Student: The target is a host attachment protein from Flavobacterium: MKNWKKQTGVWIDSSEAVIITLFDGGENVTEIKSGIYYDDEIDKGASSRYGQEAHHYKYGKQNNNQLDHFLDNVISQVKESDELFIFGPAETKTKLHQKIYDEHLIDYRKLKSVQATNKMTPSEILANVKEFYKN

The starting binder is a nanobody: QVQLVESGGGLVQAGGSLRLSCAASGSISRIEVMGWYRQAPGKQREVVATSTRRGNPFYADSVKGRFTISRDNDKNTVDLQMNNLKPEDTADYYCRADVLDSSENINPYWGQGTQVTVSS

Backbone model:
Amino acid sequence: MKNWKKQTGVWIDSSEAVIITLFDGGENVTEIKSGIYYDDEIDKGASSRYGQEAHHYKYGKQNNNQLDHFLDNVISQVKESDELFIFGPAETKTKLHQKIYDEHLIDYRKLKSVQATNKMTPSEILANVKEFYKN
Amino acid sequence: QVQLVESGGGLVQAGGSLRLSCAASGSISRIEVMGWYRQAPGKQREVVATSTRRGNPFYADSVKGRFTISRDNDKNTVDLQMNNLKPEDTADYYCRADVLDSSENINPYWGQGTQVTVSS
């Protein structure tokens, strides 16, 4: 078996993560959906004011459990990476960083950077990961 | 833009105590994690203890019960109280901080290190 370094980038926001692992001659791309939606996404579909308070409570509580499972799933996908780069437009990247340290889930030497970025297309995400690890 | 300054290293007899201190200064919005790491000659740098912003500490198994990390978020300092020191604790000790900047990036910073030598 060849001894190639597995270099991984994770683009993450509140809705999804795109995980790209580079290896000799190619890349692997994994997408994970969080199942989370926020008040502004829900409000555009909901017109009733009567359910807003109950809807907000249920939404917030359900999303905390879903966020935790989402972050665990992302971490499980990158545990075997040799290097890790996290980026994205939302606070989700910061929460992932905190969870990694709070639970000591990944060797700190592997986590190279956490960067704020705008929302990106899949091709932009791949390009950003390749550029980060370019020599 | 961020500087970490360590202090408190030195030579101590086995069974003794030392307190390491680290202060972060510069262009800091918020520090997410501060911690202590060490590197003995010929070995890889390893975690000793870390403290997140909420103050939930992590300790390496080799130092649990003997070392205590404490963090002051207002002063951006982290201390490591090292009790019952053993010769295997001999190493260069480094402070690390993961700092959130105004652009919402989190970047790691390291101090220059302070030597701890524990004589038998």
């Amino acid at each position: 078996m060849k001894n190639w370094k597995k270099q991984t980038g994770v683009w993450i926001d509140s809705s999804e993560a795109v995980i790209i692992t580079l290896f000799d001659g190619g890349e692997n791309v994994t997408e994970i959906k969080s199942g989370i939606y926020y008040d502004d996404e829900i409000d555009k579909g909901a017109s009733s004011r009567y359910g807003q308070e109950a809807h907000h409570y249920k939404y917030g509580k359900q999303n905390n459990n879903q966020l935790d499972h989402f972050l665990d799933n992302v971490i499980s996908q990158v545990k075997e990476s040799d290097e890790l780069f996290i980026f994205g437009p939302a606070e989700t990247k910061t929460k992932l960083h905190q969870k990694i340290y709070d639970e000591h889930l990944i060797d700190y030497r592997k986590l190279k950077s956490v960067q704020a970025t705008n929302k990106m297309t899949p091709s932009e995400i791949l390009a950003n990961v390749k550029e980060f690890y370019k020599n | 833009q961020v500087q970490l300054v360590e202090s408190g290293g030195g030579l101590v007899q086995a069974g003794g105590s030392l307190r390491l201190s680290c202060a972060a200064s510069g262009s800091i919005s918020r520090i997410e994690v501060m911690g202590w790491y060490r590197q003995a000659p010929g070995k890889q740098r390893e975690v000793v203890a870390t403290s997140t912003r909420r103050g939930n500490p992590f300790y390496a198994d080799s130092v649990k019960g003997r070392f205590t990390i404490s963090r002051d978020n207002d002063k951006n300092t982290v201390d490591l109280q090292m009790n019952n020191l053993k010769p295997e604790d001999t190493a260069d000790y480094y402070c690390r901080a993961d700092v959130l900047d105004s652009s919402e990036n989190i970047n790691p910073y390291w101090g220059q290190g302070t030597q701890v030598t524990v004589s038998s």

Where do they meet?

Tutor: All structures and binding outcomes here are computed predictions, with no assay behind them. Numbering is sequential along each chain. The target offers a helical surface including K93, T94, H97, Q98, Y101, D102 and Y108, loop residues H104, L111 and K112, and a strand from S113 to A116. The binder's CDR1 and CDR2 sit around target Y101, while CDR3 reaches both helix and strand.

Student: What happens with the substitutions E32L in CDR1 and T52L in CDR2?

Tutor: Predicted affinity is essentially unchanged, so the start remains the running best. Hydrogen bonds to target Q98 and D102 give way to leucine packing on target H97, Y101 and D102, perhaps an even trade.

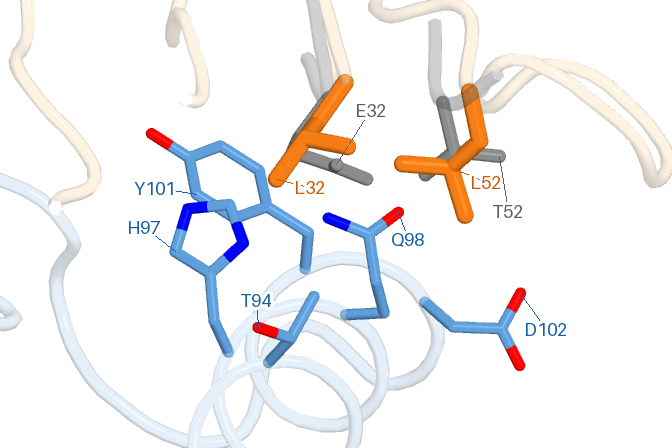
E32L and T52L near target H97, Q98, Y101 and D102, with old side chains gray, new ones orange and target residues blue. In every panel, a dashed line is a polar contact in that particular model; the text goes by what most predictions agree on, which may be fewer bonds.

Student: And T52L with P108F in CDR3?

Tutor: Predicted affinity increases greatly, making this the running best. Proline only grazed target K112, whereas phenylalanine lies against L111, K112 and S113. Binder L52 exchanges target D102 for Y101, and binder E104 gains a backbone hydrogen bond with target K93. The ring plausibly buries more surface, though this step doesn't isolate it.

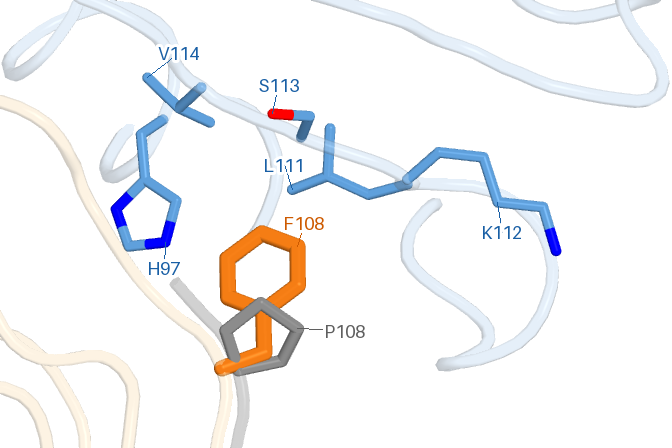
P108F beside target L111, K112 and S113.

Student: What about L52V with I106L in CDR3?

Tutor: Predicted affinity decreases, and neither is kept. The shorter valine hardly reaches target Y101. Binder L106 retains the backbone pairing with target V114 but loses T94, suggesting that isoleucine's branching fits better between helix and strand.

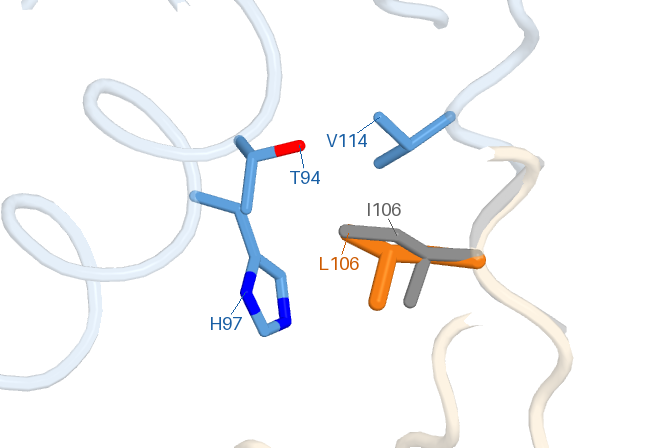
I106L among target T94, H97 and V114.

Student: How do S103T and I106V fare?

Tutor: They decrease predicted affinity and are dropped. Binder position 103 just brushes target A116 either way. Valine, a carbon smaller than isoleucine, holds target V114 but loses T94 and H97, the likelier cause.

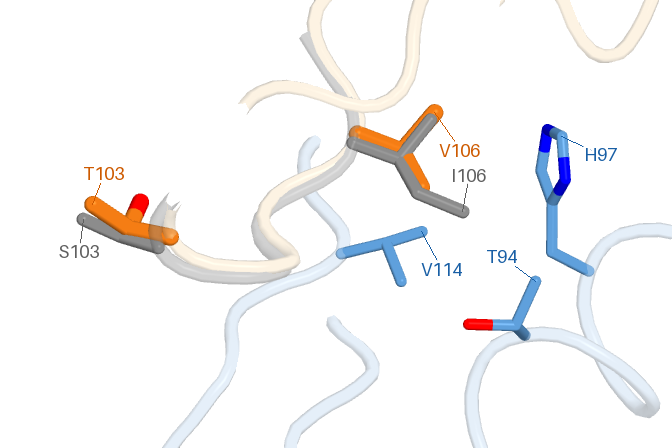
I106V and S103T, with target T94, H97 and V114.

Student: What of D98V and I106Y, both in CDR3?

Tutor: Predicted affinity decreases sharply, so the running best stands. No reliable pose emerges, leaving the new contacts unknown. Valine cannot reproduce the aspartate's hydrogen bonds to target H97 and Y101, and tyrosine may be too bulky for isoleucine's place.

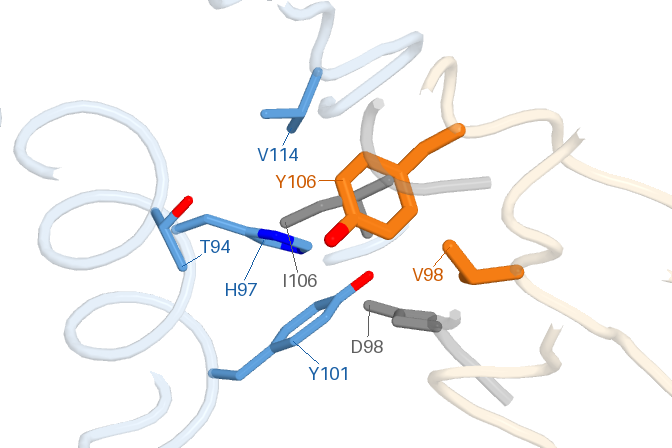
I106Y and D98V, with target T94, H97, Y101 and V114.

Student: And L52Y, F58L and L100W together?

Tutor: There is a large decrease in predicted affinity, and none carries forward. Binder Y52 hydrogen-bonds to the backbone of target Q98, and W100 meets target K93. However, CDR2 position 58 leaves target H104 for D102, binder E104 loses its bonds to target K93, and I106 loses target T94. The added bulk may disturb existing contacts.

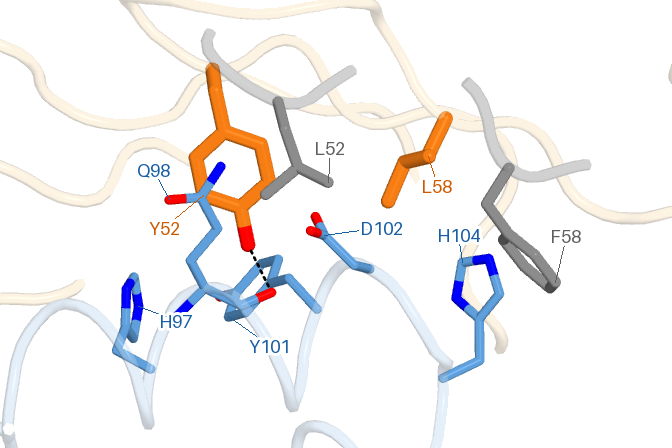
L52Y and F58L near target Q98, Y101, D102 and H104.

Student: What do V33F, R96V and D98R do?

Tutor: Predicted affinity decreases steeply, so all are discarded. The original residues all touch target Y101, with binder R96 and D98 supplying hydrogen bonds. Disrupting that cluster is a plausible cause, but the variant cannot be placed with confidence.

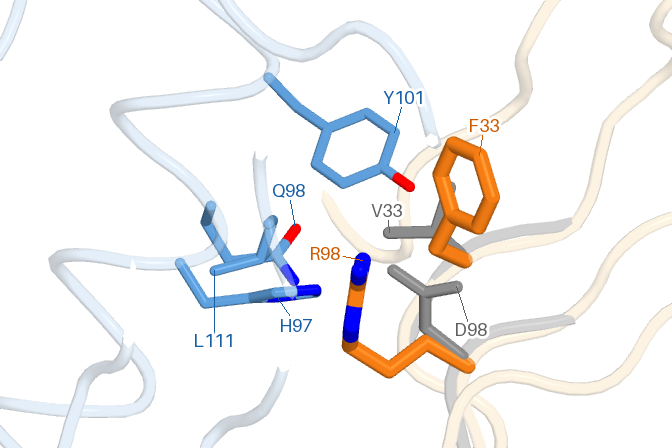
D98R and V33F laid onto the earlier design's pose, near target H97 and Y101.

Student: How about D98M, L100F and F108W?

Tutor: This step decreases predicted affinity and is set aside. The pose shifts: binder F100 rests on target T94, and W108 reaches target Y108 but leaves S113. Methionine forfeits the hydrogen bonds to target H97 and Y101, and binder F58 loses target H104. New contacts, including those of binder E32, apparently don't compensate.

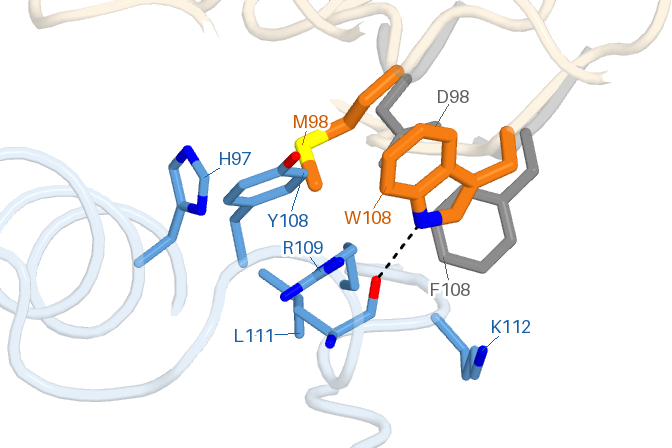
F108W and D98M near target H97, Y108, L111 and K112, with the old binder laid onto the new pose.

Student: What comes of E32L with R54K?

Tutor: Predicted affinity increases, and both join the running best. Glutamate only skimmed the helix, while leucine settles against target T94 and H97. CDR2 position 54 has no lasting contact before or after, so the nonpolar packing probably helps. E32L brought no net gain earlier, but its companion substitution and background differed.

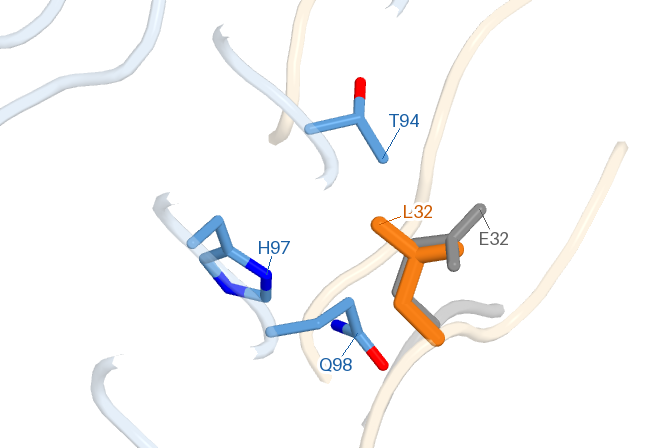
E32L beside target T94, H97 and Q98.

Student: And V33T, T50Y and L52T?

Tutor: Together they increase predicted affinity, giving a new running best. Binder T50 scarcely reached the target, but tyrosine lies against target Y101 and hydrogen-bonds to its backbone and to H104. Binder T52 restores the hydrogen bond to target D102, while T33 stays against target Y101. This patch seems to suit side chains that combine packing with a hydroxyl.

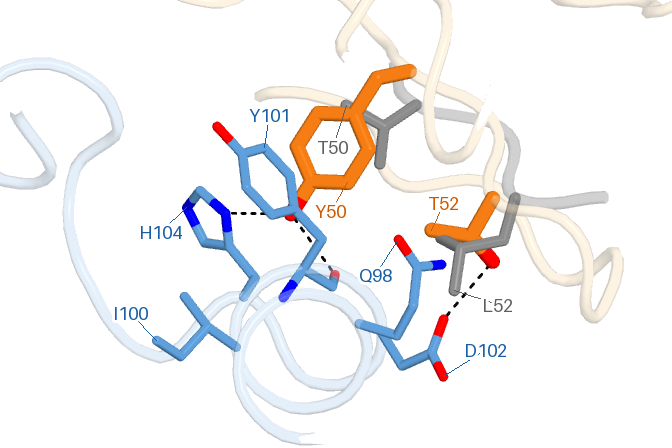
T50Y and L52T near target Y101, D102 and H104.

Student: What about T52F with I106F?

Tutor: Predicted affinity decreases greatly, and neither stays. There is no dependable pose to read. Phenylalanine lacks the hydroxyl that bonded to target D102, and at binder position 106 a ring may crowd target T94, H97 and V114.

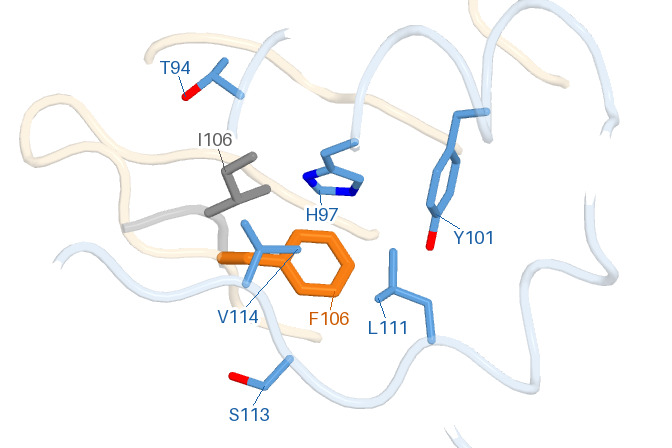
I106F among target T94, H97 and V114.

Student: How do R96D and N105G fare?

Tutor: The decrease in predicted affinity is large, so both are dropped. Binder D96 forms a salt bridge with target R109, replacing arginine's hydrogen bond to target Y101. Glycine loses asparagine's bond to the backbone of target A116 and may loosen CDR3. Contacts elsewhere with target K93, T94 and H104 also go.

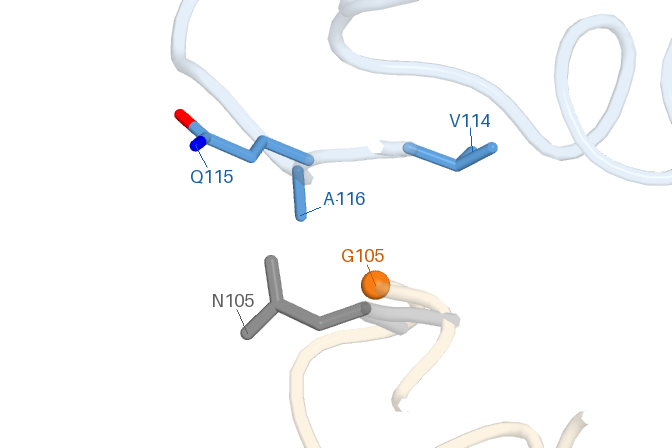
N105G beside target V114, Q115 and A116.

Student: What happens with L32S and Y50H?

Tutor: They strongly decrease predicted affinity, leaving the running best unchanged. Serine trades leucine's packing for a hydrogen bond to target H97. Histidine keeps target Y101 but loses the bond to H104. A new salt bridge from binder K54 to target D102 seems insufficient to offset these losses.

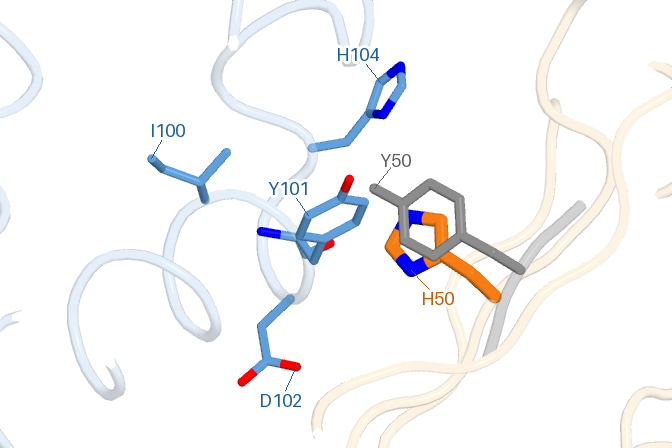
Y50H near target Y101, D102 and H104.

Student: And L32E with F108P?

Tutor: Predicted affinity decreases sharply, so these reversions are rejected. Glutamate bonds to target Q98 instead of covering T94 and H97, and proline meets target K112 without L111 or S113. The salt bridge to target K93 also disappears. This supports the value of nonpolar packing, without separating the two positions.

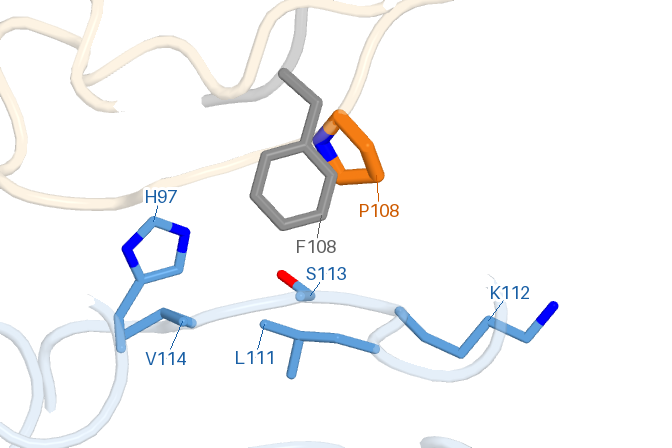
F108P beside target L111, K112 and S113.

Student: What of D98S, L100G and N105V?

Tutor: Predicted affinity decreases greatly, and none is kept. The pose is too uncertain to interpret. Serine may not bridge target H97 and Y101 as aspartate does, valine's side chain cannot hydrogen-bond to target A116, and glycine may make CDR3 floppier.

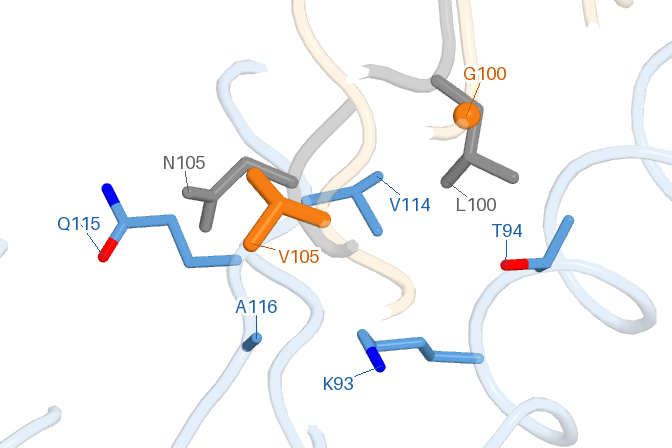
N105V and L100G, with target K93, T94 and A116.

Student: Which design is best overall?

Tutor: The one carrying E32L, V33T, T50Y, R54K and P108F, with position 52 back to threonine. Its predicted affinity is far above the start's, and its modelled interface is confident: QVQLVESGGGLVQAGGSLRLSCAASGSISRILTMGWYRQAPGKQREVVAYSTRKGNPFYADSVKGRFTISRDNDKNTVDLQMNNLKPEDTADYYCRADVLDSSENINFYWGQGTQVTVSS

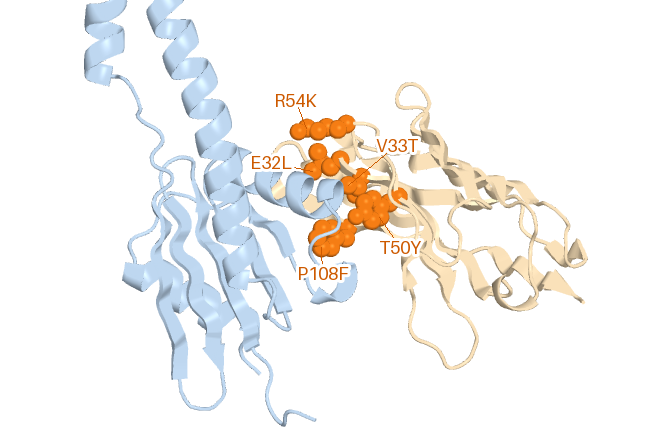
The final complex, with the target pale blue, the binder pale orange and side chains that differ from the start as orange spheres.

Student: So what does this target want from a binder?

Tutor: The predictions favor nonpolar binder residues across helix and strand: L32 on target T94 and H97, I106 between those and V114, and F108 on target L111 to S113. Around target Y101, D102 and H104, they favor the binder's hydroxyl-bearing Y50 and T52, with aromatic F58 alongside. They also favor keeping the polar links: R96 to target Y101, D98 to target H97 and Y101, E104 to target K93, and N105 to target A116.

They disfavor replacing binder D98, reshaping or enlarging I106, and giving up packing at positions 32 and 108. Because the substitutions came in groups, each position's individual share remains an inference.